A glutamate juts from a loop at this site on nucleoside 2-deoxyribosyltransferase from Burkholderiaceae, offering a negative charge alongside exposed backbone and nonpolar side chains.

Target sequence: MSHAASPRRPRVYLAGFDVFRPDALAHGAHLVATCSEFGFEGLYPLDVQVPENLDGPRQAAWIYRANIDAIRSADIVMANVNDFRGPGEPDSGTAFEIGFAAALGKEIWAYTADTRTLIERVPSQPGAQGRLCERGFLVEDFGLSKNLMIACAARIVQGDARACLTAMARGRVD

Starting minibinder, 69 residues: MIVPDFSKSPEFARAPLEELLSIAEIARLSGVPESRLRGSLPLLQLRDPEGRIRFADFAIAVGYDDPRR

A model of the two together, with the target as the first chain:
Amino acid sequence: MSHAASPRRPRVYLAGFDVFRPDALAHGAHLVATCSEFGFEGLYPLDVQVPENLDGPRQAAWIYRANIDAIRSADIVMANVNDFRGPGEPDSGTAFEIGFAAALGKEIWAYTADTRTLIERVPSQPGAQGRLCERGFLVEDFGLSKNLMIACAARIVQGDARACLTAMARGRVD
Amino acid sequence: MIVPDFSKSPEFARAPLEELLSIAEIARLSGVPESRLRGSLPLLQLRDPEGRIRFADFAIAVGYDDPRR
Repeated sequence: MSHAASPRRPRVYLAGFDVFRPDALAHGAHLVATCSEFGFEGLYPLDVQVPENLDGPRQAAWIYRANIDAIRSADIVMANVNDFRGPGEPDSGTAFEIGFAAALGKEIWAYTADTRTLIERVPSQPGAQGRLCERGFLVEDFGLSKNLMIACAARIVQGDARACLTAMARGRVD
Repeated sequence: MIVPDFSKSPEFARAPLEELLSIAEIARLSGVPESRLRGSLPLLQLRDPEGRIRFADFAIAVGYDDPRR
């Protein structure tokens, strides 16, 4: 017994490009329900109430602030860091949210189906200083599956959200 | 969170996939409060200039598997 009273369920901010799915509301409901199965309260970004009559830039600003507030209130960030728009390319919004969470000292977990190194996943060819991607930039070669800023900030789990929540629940034994 | 319950509105299951529904109609048929629907970004993005949503698009967003498809 480590506490005088039982703590509330840990709150988990659910970062990821899942919000861009055509069925994002259904998927979000599923993610939140899965969090509950493992004793967590899931905070899904699309559950935020957005005013109806904002133009695009003001709507974006409102959502940004709501997401920042949600991360501040969370105990954990769980991030979907699967490749989004190309090999080795996670969602930039998710990467930002991981960086913000790291600055706040939050516990950060991330999941990806493919844990091969960036050298293995990013199409490349030999160059003088190392392997070059299709756009002519060096491919990161630290033996990591994600960019070092993500891979060093988060505990990466191979699998889906359920696999990540399983590992999170075991890692938080009280 | 938007989790519709169509069990109390069997006429929603008969709506043509191309039918345009107002937020008030969706609220009555799904049991989801109108205020929750109006504040949902994905549903805001699906609304036409008159504020209506295609039944098929709503169904995809909320994961309703229409047996007529």

That glutamate is the target's E52. None of these binders has been made or assayed; structures and outcomes alike are predictions. Each step makes substitutions in the parent, the best binder so far.

## Step 1

The binder's S40 grazes target L25, P42 rests on L25 and L46, and A61 forms backbone hydrogen bonds with L25 and A26. What do S40I, P42E and A61F do?

Result: The variant scores far below the parent, with no reliable placement on the target. A charge against leucines or an oversized ring could be responsible.

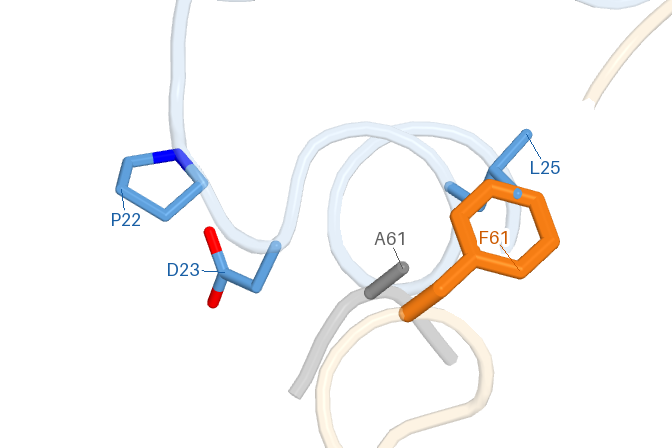
Binder A61F near target P22, D23 and L25, with the old side chain gray, the new orange and the target blue. Each close-up shows one of several predicted models, with close polar atoms joined by dashes; the text follows the consensus of the predictions, so the two can differ.

## Step 2

Binder P42 meets target L25 and L46, while L44 lies against target V50 and E52. How do P42L and L44Q fare?

Result: Predicted binding is improved, and both are kept. L42 contacts target A24 and L25. Q44 stays against E52 and hydrogen-bonds to target Q59 and the V50 backbone. Its amide probably satisfies polar groups that leucine cannot, though neither substitution is tested alone.

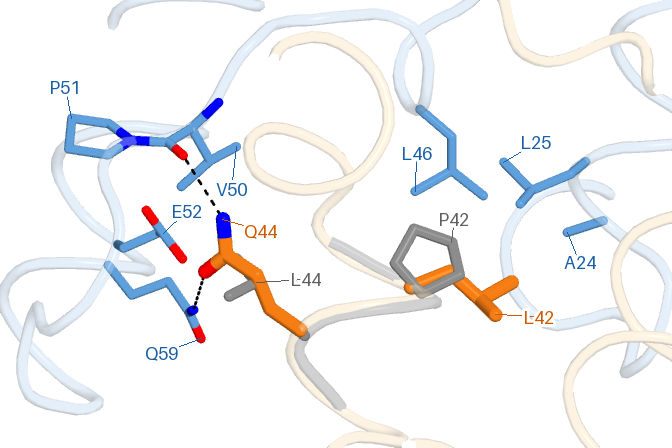
L44Q and P42L among target A24, L25, L46, V50, E52 and Q59.

## Step 3

Binder R36 brushes target Q49, and the G39 and A61 backbones bond to target V50 and to L25 and A26, respectively. What follows from R36L, G39I and A61W?

Result: Predicted binding is sharply reduced, and the complex is uncertain. Close backbone pairing may leave little room for such bulky replacements.

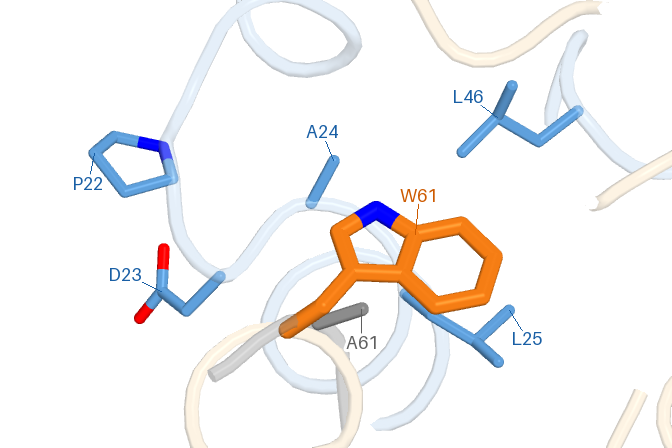
A61W beside target P22, D23, A24, L25 and L46.

## Step 4

Binder Q45 has no lasting contact, R47 forms a salt bridge with target E52, and A61 pairs with the target backbone. What about Q45N, R47E and A61V?

Result: This variant scores below the parent. V61 keeps the pairing and adds packing against target L25, but E47 puts a negative charge near E52. Repulsion is a plausible cause, alongside binder L41's lost contacts with target L46 and Q59.

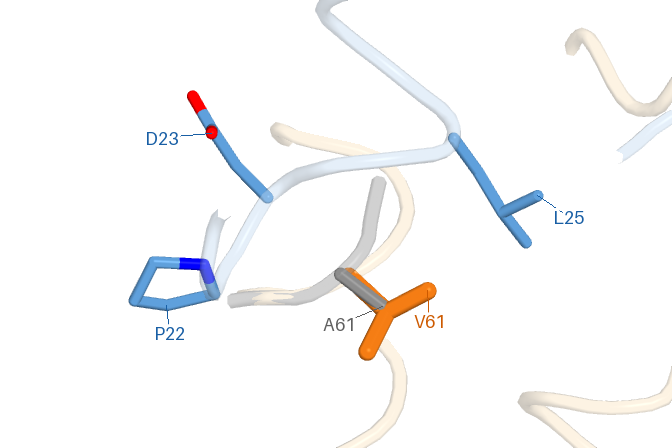
A61V with target P22, D23 and L25.

## Step 5

Binder L42 touches target A24 and L25, and Q44 bonds to target V50 and Q59. How do L42I and Q44R compare?

Result: A much weaker binder is expected. I42 meets target L25 and L46; R44 bonds to the target backbone at V50 and P51 but not to Q59. Losing that bond may matter, as may isoleucine's branching near the backbone.

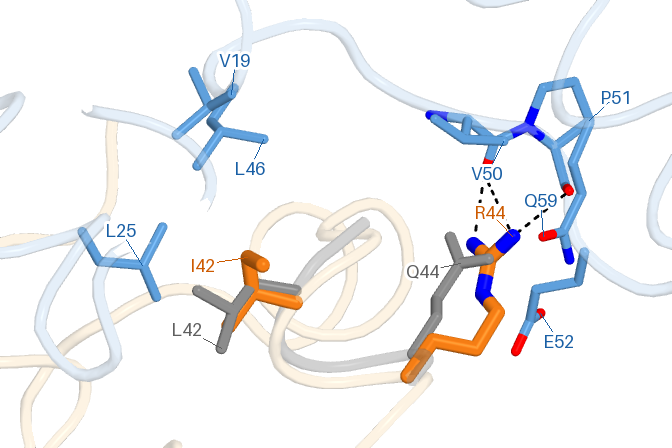
Q44R and L42I among target L25, L46, V50, P51, E52 and Q59.

## Step 6

Binder M1 lies on target A29 and V32, Q45 lacks a steady partner, and A61 bonds through its backbone. What happens with M1Q, Q45E and A61I?

Result: The design scores well below the parent and cannot be docked convincingly. Polar glutamine may suit methionine's nonpolar patch poorly.

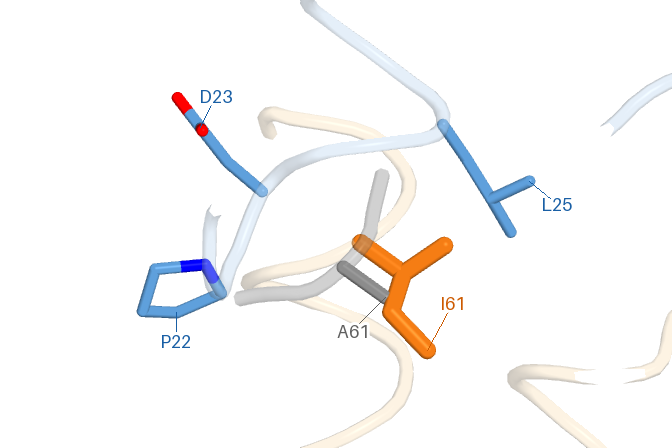
A61I near target P22, D23 and L25.

## Step 7

Binder M1 covers target A29 and V32, S35 makes a backbone hydrogen bond with target Q49, and A61 pairs with L25 and A26. What do M1N, S35H and A61D bring?

Result: Predicted binding is greatly reduced. No dependable structure emerges, but polar groups beside nonpolar surfaces are again suspects.

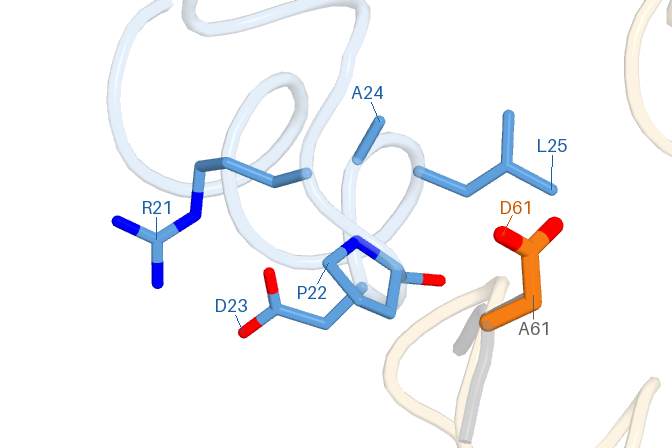
A61D beside target R21 through L25.

## Step 8

Binder P10 and A15 make no regular target contact, and A61 contributes only backbone bonds. What is the effect of P10D, A15M and A61L?

Result: The variant is expected to be a stronger binder and becomes the parent. L61 keeps those bonds and leans on target L25, as binder V62 now does, while M1 reaches target D47. Covering L25 plausibly helps, although the other two substitutions may contribute.

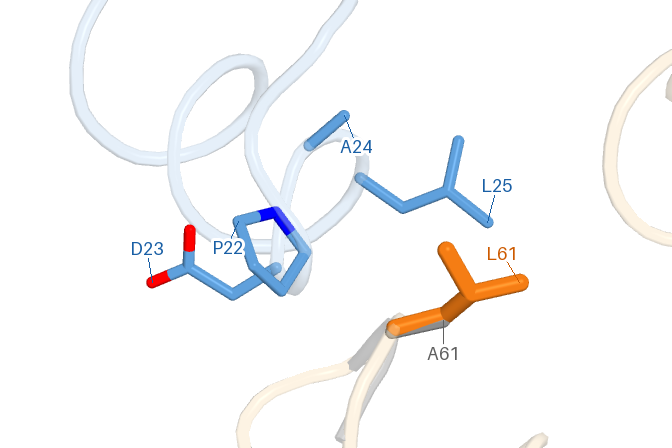
A61L beside target P22 through L25.

## Step 9

Binder R38 forms a salt bridge with target E52, and V62 touches target L25. How do R38Y and V62K fare?

Result: They score far below the parent, leaving the binder's position unresolved. Tyrosine cannot supply the positive charge, and lysine may be unwelcome beside leucine.

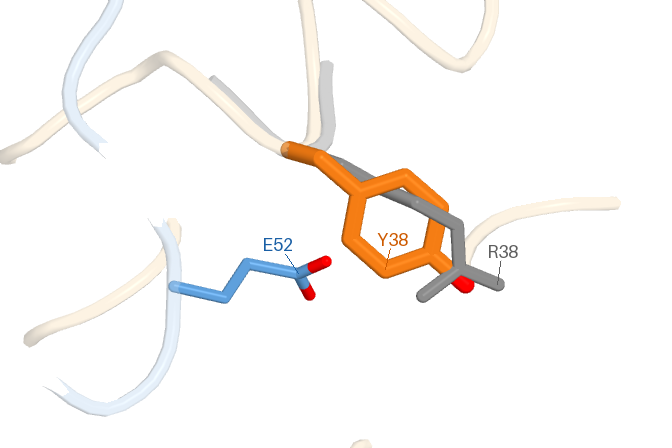
R38Y with target E52.

## Step 10

Binder S40 and G63 skim target L25 and A26, respectively, and I60 sits against target P22. What comes of S40M, I60L and G63K?

Result: Predicted binding is heavily reduced. Crowding is conceivable, but there are no trustworthy contacts to explain the loss.

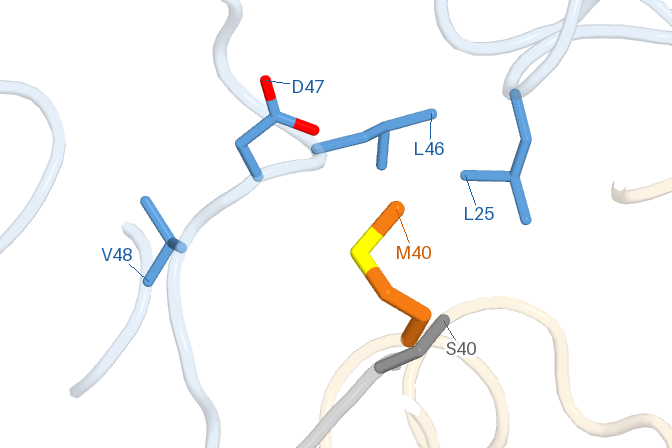
S40M near target L25, L46, D47 and V48.

## Step 11

Binder M1 contacts target A29, V32 and D47, R38 pairs with E52, and L42 meets L25 and L46. What about M1Y, R38K and L42Y?

Result: The variant scores far below the parent. Y1 retains only D47, and K38 loses the salt bridge despite its charge. These losses may outweigh Y42's new hydrogen bond to the target's V19 backbone.

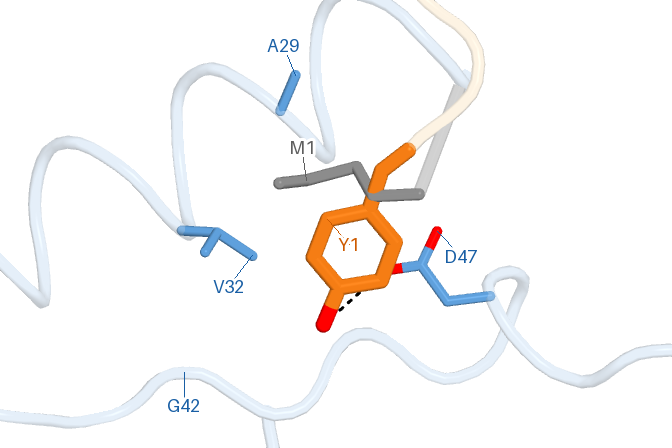
M1Y among target A29, V32, G42 and D47.

## Step 12

Binder L41 touches target I63, Q44 bonds to V50 and Q59, and L61 covers L25. What do L41P, Q44R and L61Q do?

Result: A far weaker binder is predicted. P41 touches more of the target, R44 again misses Q59, and Q61 trades L25 packing for hydrogen bonds to the target's P22 and L25 backbone. Added contacts may not repay proline's constraint or the cost of stripping water from polar groups.

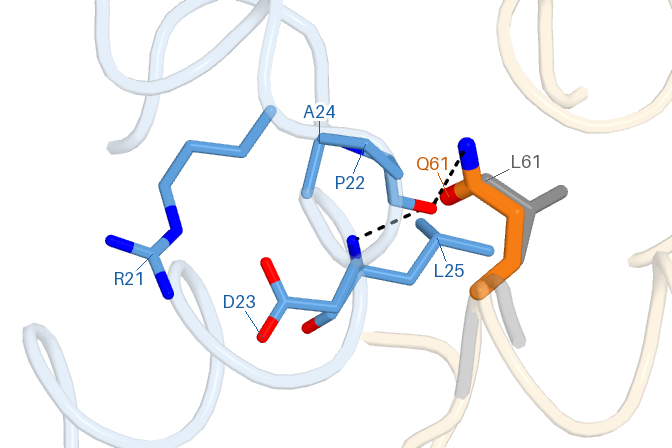
L61Q beside target R21 through L25.

## Step 13

With binder R38 paired to target E52 and L61 against target L25, how do R38Y and L61K compare?

Result: Predicted binding is steeply reduced. Both new residues still touch those partners, but the salt bridge disappears and K61 brings charge near a leucine; either could be costly.

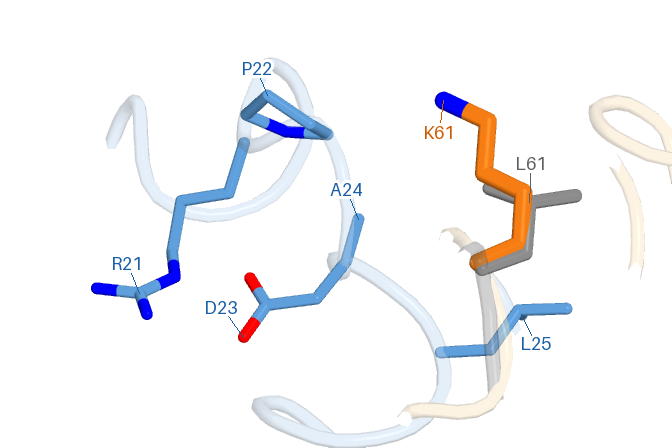
L61K near target R21 through L25.

## Step 14

Binder I2 brushes target L25 and D47, R38 pairs with E52, and L42 spans L25 and L46. What follows from I2A, R38T and L42V?

Result: The design scores far below the parent, without a credible bound arrangement. All three side chains shrink, probably sacrificing packing as well as charge pairing.

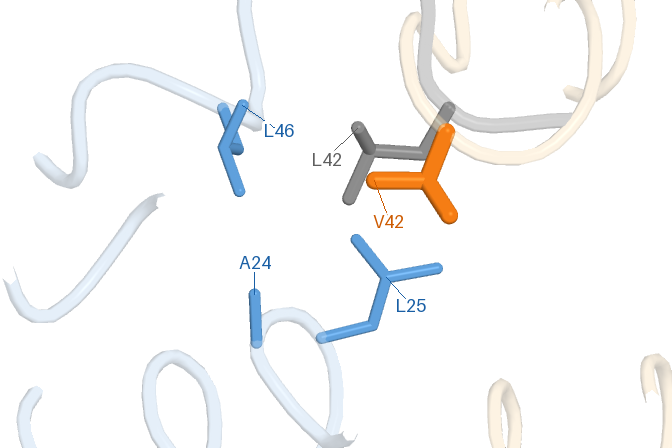
L42V with target A24, L25 and L46.

## Step 15

Binder L41 rests on target I63, and L61 on target L25. What happens with L41F and L61V?

Result: A much weaker binder is expected. It shifts, and neither new residue holds a steady contact. Since V61 keeps its contacts in step 4, the bulky F41 is the likelier cause.

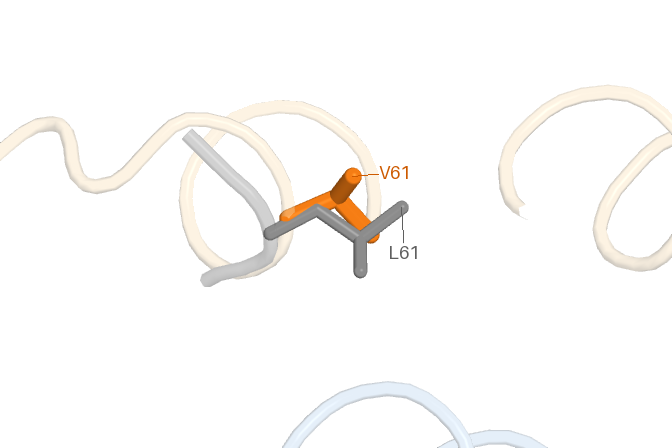
Close-up of the binder's L61V substitution.

## Step 16

Binder L61 and V62 both lie against target L25. How do L61K and V62Y fare?

Result: Predicted binding is greatly reduced, although both still touch L25 and the backbone bonds survive. The contacts do not explain this; lysine's charge may be a liability, as suggested in step 13.

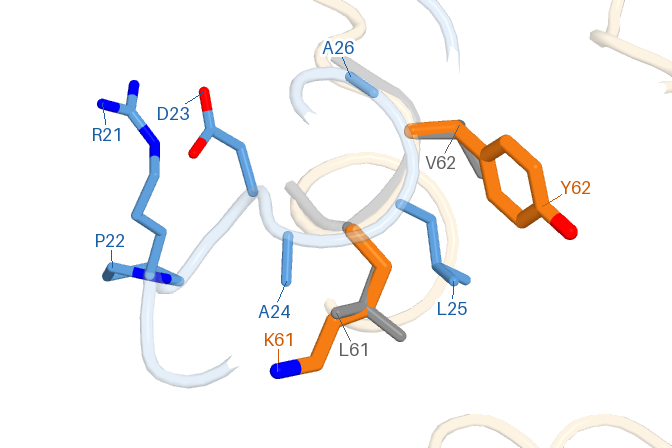
L61K and V62Y beside target R21 through A26.

## Step 17

Binder R47 pairs with target E52, I60 meets P22, and L61 covers L25. What do R47E, I60R and L61A bring?

Result: The variant scores far below the parent. The binder moves; R60 still touches P22, but E47 loses the salt bridge and A61 keeps only backbone bonds. Weakening two anchors together probably accounts for the drop.

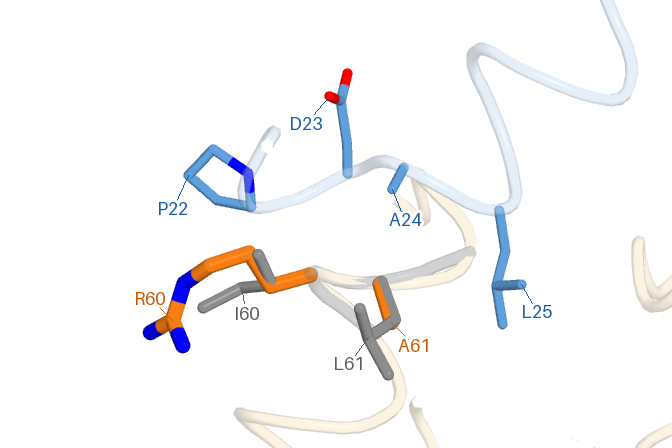
L61A and I60R near target P22 through L25.

## Step 18

Binder V3 grazes target A29, L42 contacts target L25 and L46, and F55 has no consistent target partner. What is the effect of V3I, L42P and F55R?

Result: This design scores above the parent, and all three are kept. Each position has much the same target contacts, so the gain is unexplained. Proline might stiffen the start of its helix.

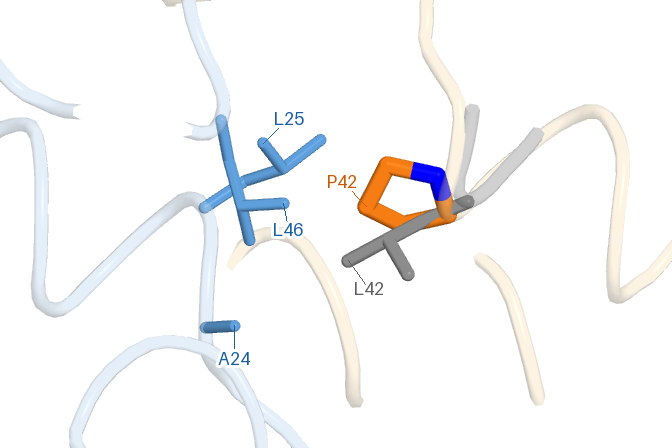
L42P with target A24, L25 and L46.

## What the target wants

The step 18 design is the best overall, and is expected to be a far stronger binder than the start. It carries V3I, P10D, A15M, L44Q, F55R and A61L, with proline restored at 42.

Final sequence: MIIPDFSKSDEFARMPLEELLSIAEIARLSGVPESRLRGSLPLQQLRDPEGRIRRADFAILVGYDDPRR

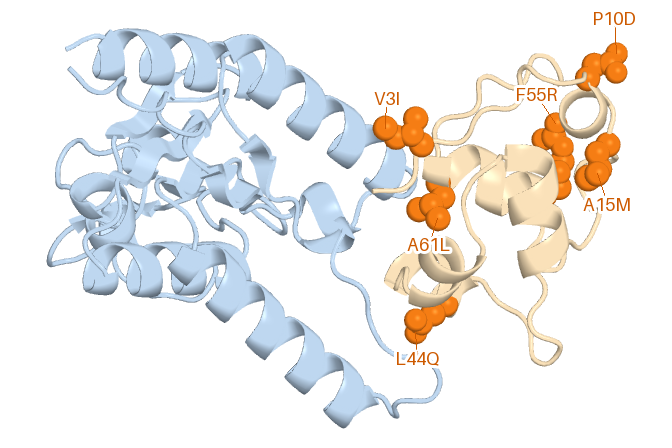
The final complex, with the target pale blue, the binder pale orange and side chains that differ from the start as orange spheres.

Along the target's E52 loop, the predictions favor binder arginines at 38 and 47 for salt bridges, glutamine at 44 for hydrogen bonds to V50 and Q59, and retaining S35 and G39 for backbone bonds to Q49 and V50.

Elsewhere they favor moderately sized nonpolar side chains on the binder: L61 on target L25, with backbone bonds to L25 and A26; proline or leucine at 42 on L25 and L46; L41 on I63; I60 on P22; and M1 on A29 and V32.

They disfavor designs that give up either arginine, put an acid near E52, or place aromatic, polar or charged side chains at binder position 61. Because substitutions always come in groups, each single-position preference remains an inference.